Mutating a minibinder against tubulin-specific chaperone A

The binder covered a largely helical surface of tubulin-specific chaperone A, where lysines and arginines lay among glutamates and scattered hydrophobic side chains. All structures and binding effects described here were computed rather than measured, so however plausible, they remain predictions.

Target sequence: MDIIYKMEADNKRQLKIKSGVVKRITREHDSYQKEIQKDKDRIEKLRDNNGGEHAIRKQEEVLQETIQMIPNTKKRLQDALEDLCNFMKENDTDQEMISSEEWAESNRIVEQAREVFF

Starting binder, 91 residues: NALDEIYEVFDEFFSELYDLLFFVKEGGEEVDAEEMLEKLDELEEKFLAFLEKTERFLKKNGLDSLRAFVQIFYEDFEETAEEIRELLKSQ

Computed backbone of the complex, before any changes:
Amino acid sequence: MDIIYKMEADNKRQLKIKSGVVKRITREHDSYQKEIQKDKDRIEKLRDNNGGEHAIRKQEEVLQETIQMIPNTKKRLQDALEDLCNFMKENDTDQEMISSEEWAESNRIVEQAREVFF
Amino acid sequence: NALDEIYEVFDEFFSELYDLLFFVKEGGEEVDAEEMLEKLDELEEKFLAFLEKTERFLKKNGLDSLRAFVQIFYEDFEETAEEIRELLKSQ
């Protein structure tokens, strides 16, 4: 009796762990994208105000460093998202799982993570 | 490499945090709120110390552009810790 409930609690915990990883990497990606836009805006302002060529070049180097973070972050996200989605597929006939708040949250996290790739 | 090891340590912190969360959510009358708050405080202290150490490591090694995950991990941990505290407060 207790074994079944303990296994279901462990599955909800595993779901939380896997969805937490996906959520955090998605937020990392979003932070880098916001930083990229800030860097582009700063470069535009420097050019509009006749900023020195050296200052523009330095800011462009910063922008490129941030852009270079995107491929690795996306790879980490893809791996984590596949792991989460595979786990959810293994449990998608378990009524206790699919009716849980953890499941609903995981679906929202999956949707947000998928937007990174469109 | 060192970044992979750092991510593994953070995964362990979150795993322990989630263990606490689910024990409190499902523990019923056996949950001792004072004991759980003490465990949470201890875990949080260790987590914040490692976060600070990680931030120093990133700065020292010219990896400051990776600092975004430090802030995100901090916020995620603290959000969950607050959830645990609210659950214990309602008992």

Helix 1 of the binder lay along the target from K12 to R24 and reached R76 and E102, while helix 3 covered the target from K23 to Y32, along with M69. Each trial was made on the current lead, initially this starting design.

1. When the L21E, I72Q, D76H variant was assessed, it was predicted to bind far less strongly than the current lead. Binder I72 had rested against target R24, R27 and E28, and binder D76 had formed salt bridges with target K23 and R24, whereas L21 only grazed target K16. The variant could not be placed reliably. Losing both a hydrophobic contact and a complementary charge was a likely cause, though the mutations were not separated.

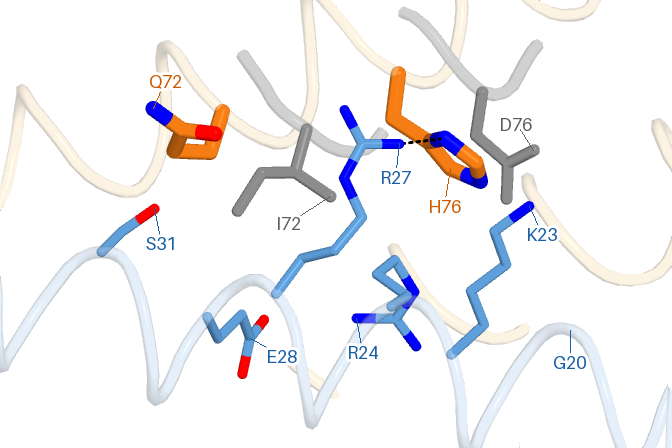
I72Q and D76H near target K23, R24, R27 and E28, with old side chains gray, new ones orange and target residues blue. In every panel, a dashed line is a polar contact in that particular model; the discussion ignores those that don't recur across predictions.

2. F14Y, K25Y and F69Y rendered the binder much weaker in predicted binding. The binder's F14 had leaned on target R24 and its F69 on target E28, while its K25 paired with target E102. No dependable arrangement emerged for the variant, so I could only infer that the lost charge, the added hydroxyls or both were poorly tolerated.

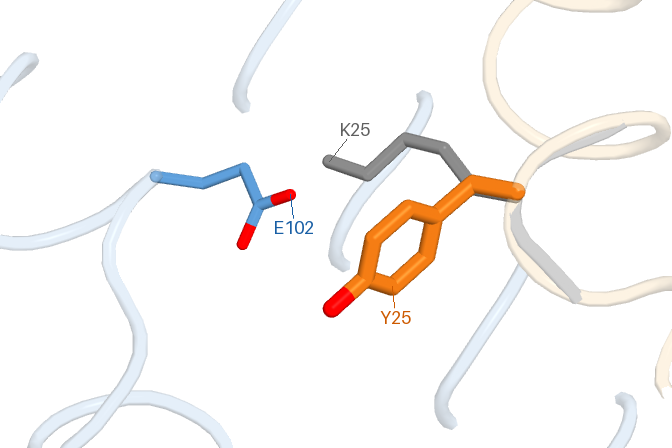
K25Y beside target E102, with the variant laid onto the earlier design's pose.

3. F69Y alone took computed binding down relative to the current lead. The ring still lay against target E28 and gained a hydrogen bond to target R76, and binder D19 settled against target R13. These contacts did not explain the loss; perhaps stripping water from the hydroxyl cost more than its bond returned.

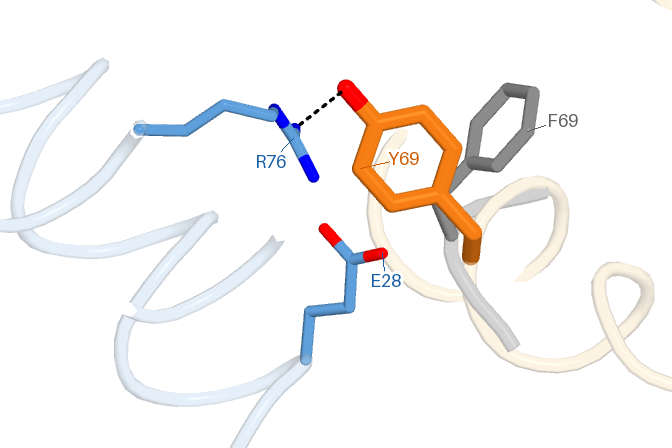
F69Y with target E28 and R76.

4. With Y18N, L21K and K25E, the modelled complex seemed far more loosely bound. Binder Y18 had covered target K16 and I17 and hydrogen-bonded to target R24, and K25 had supplied the salt bridge to target E102. The binder now sat differently, its N18 and E25 merely brushing target E35 and K34, and its K21 facing the like charge of target K38. Removing the ring and reversing a charge probably undermined the original arrangement.

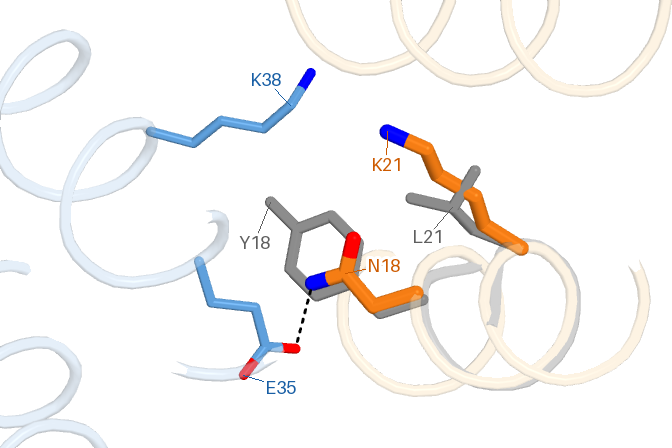
Y18N and L21K near target E35 and K38, with the old binder laid onto the new pose.

5. F14P, S15T and L66V were together predicted to be affinity-reducing. Binder V66 kept the contact with target M69, and T15 stayed as marginal to target R13 and I17 as the serine had been. P14, however, gave up most of the contact with target R24. Since proline also disrupts helices, it was my main suspect.

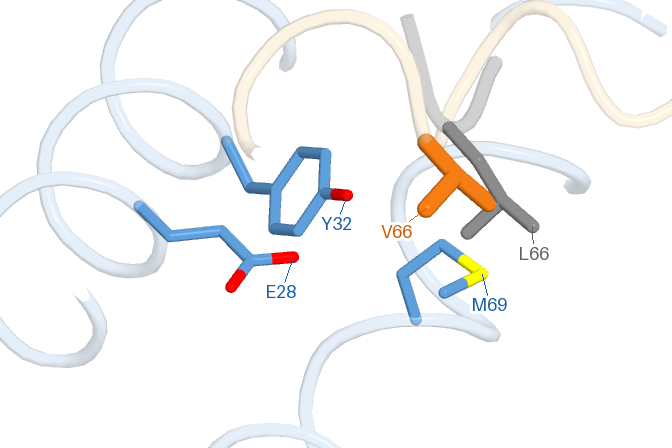
L66V among target E28, Y32 and M69.

6. The E26Y variant's computed affinity appeared higher than the current lead's, and the mutation was carried forward. The glutamate had only skimmed target A9, and the tyrosine only skimmed target K12 and E102, so direct contacts explained little. Removing a negative charge near target E102 may have helped.

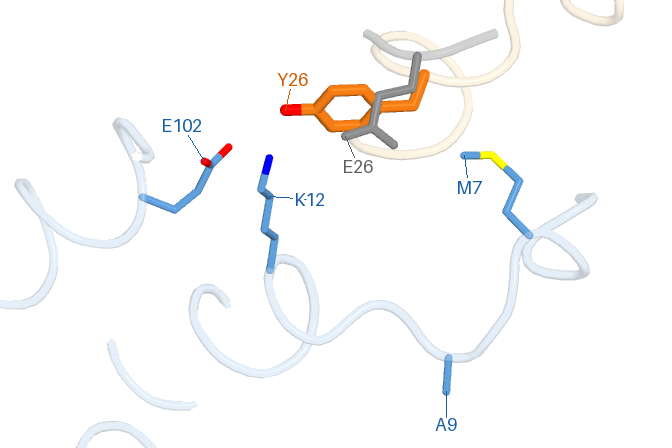
E26Y with target A9, K12 and E102.

7. The D19S, Q71K, F73Y variant was predicted to bind more strongly than the current lead, and replaced it. Binder Y73 kept the ring's contacts with target R24 and E28 and added a hydrogen bond to the latter, which binder Y7 relinquished. At binder position 19, a salt bridge to target R13 became a hydrogen bond, and binder S15 bonded to that arginine too. Position 71 made no lasting contact in either form. The new hydrogen bonds plausibly suited these charged partners, but no single mutation could be credited.

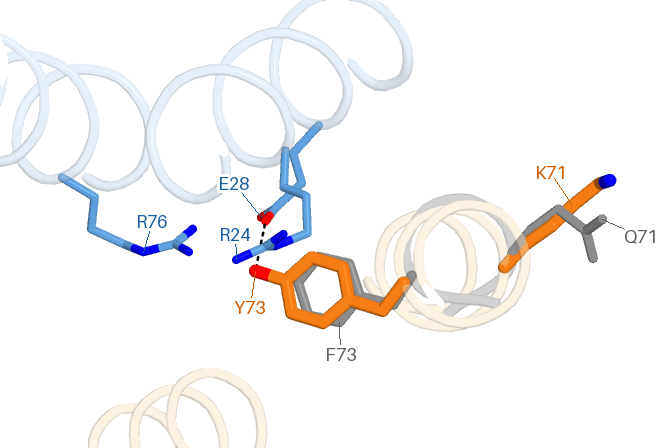
F73Y and Q71K, shown with target R24, E28 and R76.

8. S65G, L66K and I72V left the binder neither stronger nor weaker in predicted binding, and were not kept. The backbones of binder G65 and K66 hydrogen-bonded to target T66 and Y32 respectively, and the lysine lay along target E65 and M69. The shorter V72 retained target R24 and R27 but lost E28, so gains and losses may have cancelled.

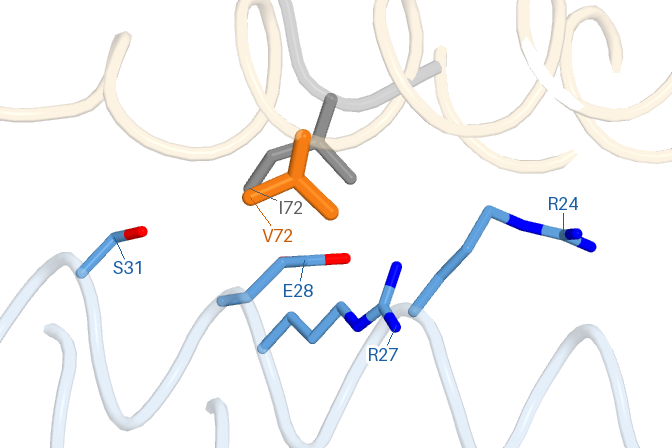
I72V beside target R24, R27, E28 and S31.

9. K53E and L63M left computed binding flat, and the current lead stood. Neither binder position, 53 in helix 2 or 63 in helix 3, engaged the target consistently before or after, which fitted the lack of effect.

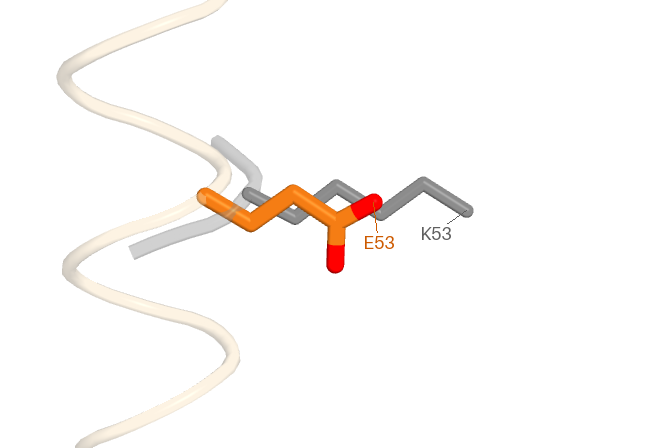
K53E, with no target residue close enough to be drawn.

10. With S65G and L66K, the modelled complex seemed about as tightly bound, and the pair was set aside. Binder K66 preserved the contact with target M69, presumably through its aliphatic stem, and its backbone bonded to target Y32. G65 remained peripheral, and binder S15 lost its bond to target R13. Comparison with trial 8 suggested that I72V had mattered little there.

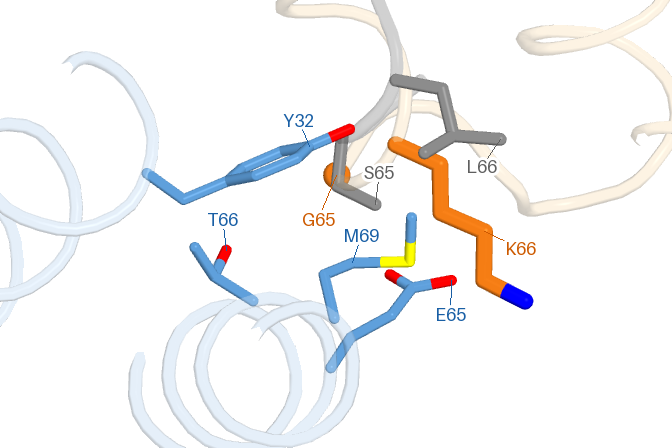
L66K and S65G near target Y32, E65, T66 and M69.

11. D11E was predicted to be affinity-neutral and was not adopted. Either acid at this helix 1 position formed a salt bridge with target R24. The longer glutamate also reached target V21, without evident benefit.

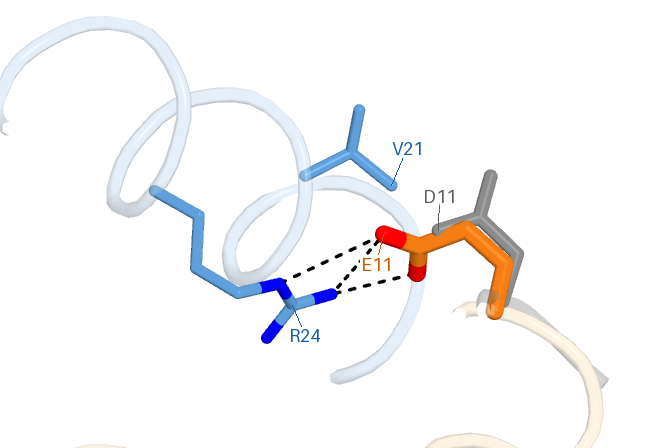
D11E with target V21 and R24.

12. For S15V with L63M, computed affinity appeared higher, and this variant became the current lead. Binder V15 gave up the serine's hydrogen bond to target R13 but stayed against target I17, while position 63 still had no stable partner on the target. As L63M had also been part of the neutral trial 9, valine was the likelier contributor, probably by offering the target's isoleucine a nonpolar neighbour.

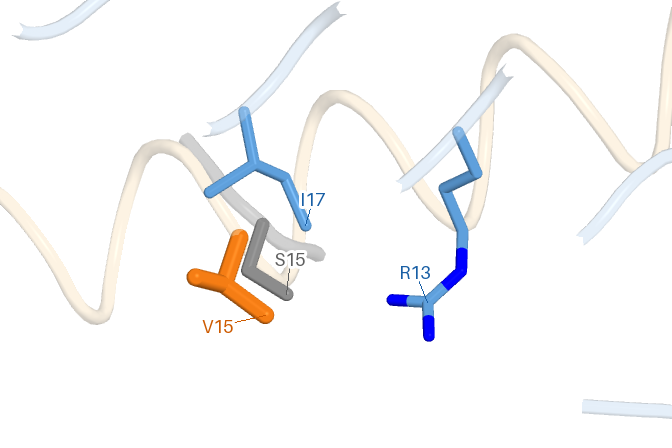
S15V beside target R13 and I17.

13. On assessment, the S65Y, Y73W variant was expected to bind less strongly than the current lead. By now binder Y73 hydrogen-bonded to both target E28 and R76. Tryptophan kept the bond to E28 and the contact with target R24, but lost the bond to R76 and the snug fit against E28. Binder Y65 met target M69 and made a backbone bond to target Y32, amid other small shifts. The bulkier indole may have fitted poorly, though it was not tested alone.

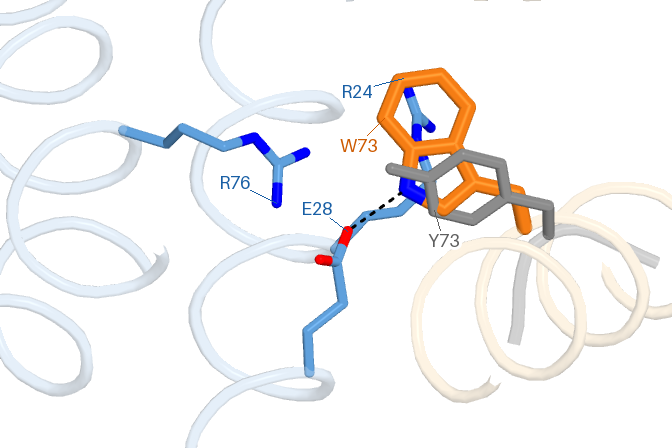
Y73W with target R24, E28 and R76.

14. Y7E and L66F rendered the binder less potent in predicted binding. Binder Y7 had lain against target R76 and hydrogen-bonded to it, and E7 substituted a salt bridge. F66 held target M69 but lost Y32, and binder Y73 lost its hold on target E28 and R76. New polar contacts elsewhere, including binder K25 with target E101, apparently could not offset this disturbance.

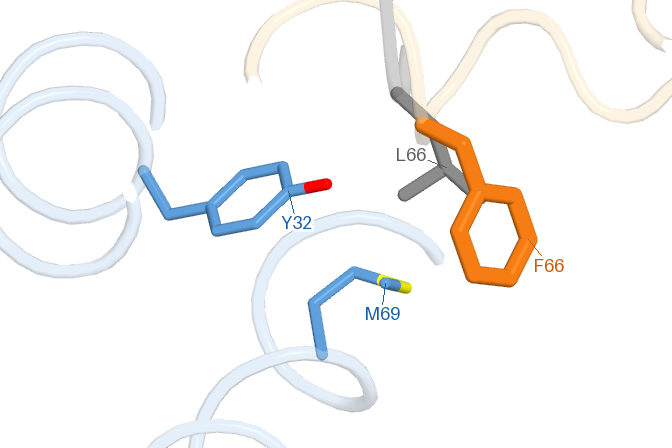
L66F near target Y32 and M69.

15. F23L kept computed binding level with the current lead and was not retained. The binder's phenylalanine had rested on target Y5, whereas leucine made no persistent contact, suggesting that this edge interaction was dispensable.

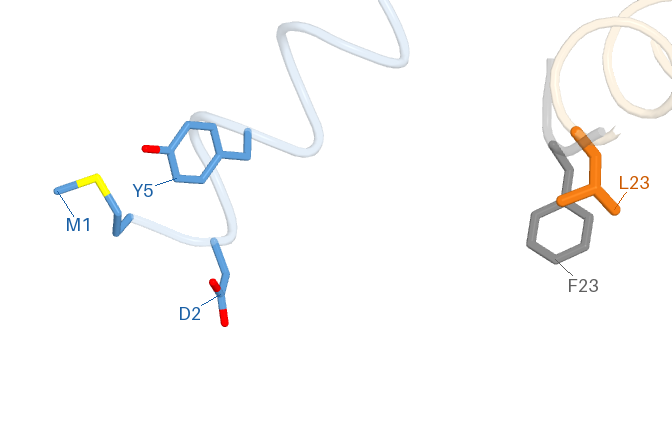
F23L with target M1, D2 and Y5.

16. With F22L, F23A and Y26E, the modelled complex seemed more loosely bound. Binder L22 still met target K12 and R13 but no longer reached K16 or E102. Binder A23 lost target Y5, and E26 scarcely reached target A9, where the tyrosine had rested. Given trials 6 and 15, I suspected the reversal at position 26 and the smaller side chain at 22 more than the change at 23.

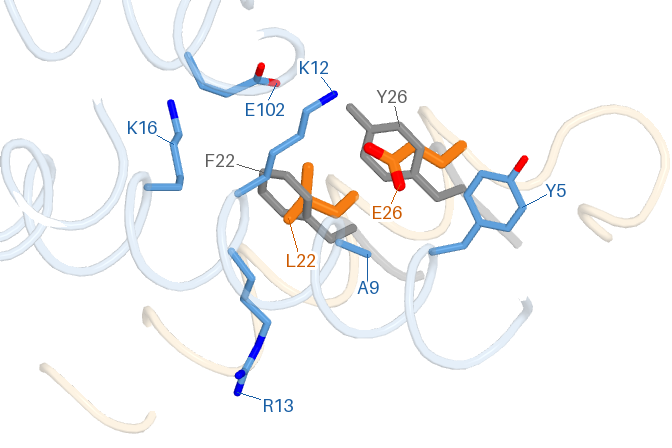
F22L and Y26E among target A9, K12, R13, K16 and E102.

The best design came from trial 12. It carried S15V, S19 in place of D19, E26Y, L63M, Q71K and F73Y, and was predicted to bind far better than the start, through a confidently modelled interface.

Final binder: NALDEIYEVFDEFFVELYSLLFFVKYGGEEVDAEEMLEKLDELEEKFLAFLEKTERFLKKNGMDSLRAFVKIYYEDFEETAEEIRELLKSQ

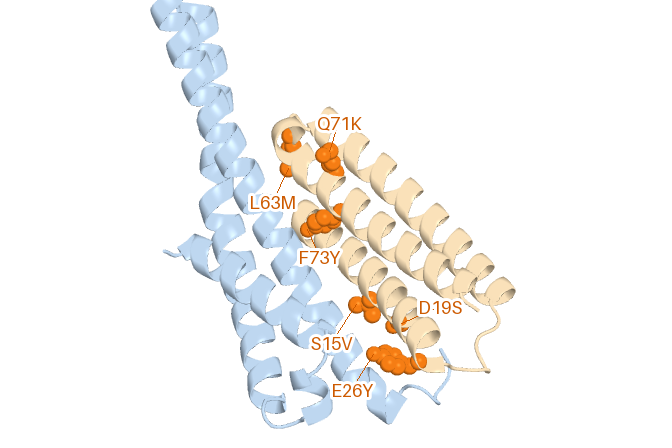
The whole final complex, with the target pale blue, the binder pale orange and side chains that differ from the start as orange spheres.

Along binder helix 1, the predictions favored aromatic rings against the target's long basic side chains: Y7 on target R76, F14 on R24, Y18 on K16, and F22 across K12, R13 and K16. They also favored tyrosine over glutamate at binder position 26, and designs with a small nonpolar V15 against target I17, a hydrogen-bonding S19 at target R13, and a positive K25 opposite target E102. On helix 3, the preferred design set hydrophobic L66 against target Y32 and M69, F69 and I72 around target E28, Y73 between target E28 and R76, and acidic E75 and D76 against target K23, R24 and R27.

Binder positions 11, 23 and 65 tolerated modest changes, and 66 accepted lysine. The predictions disfavored tyrosine at 69 and, on the weaker evidence of combined mutations, proline at 14, tryptophan at 73, a polar residue at 72, loss of the rings at 7, 18 or 22, and loss of the charges at 25 or 76. An added hydrogen bond or salt bridge was not in itself enough to improve predicted binding.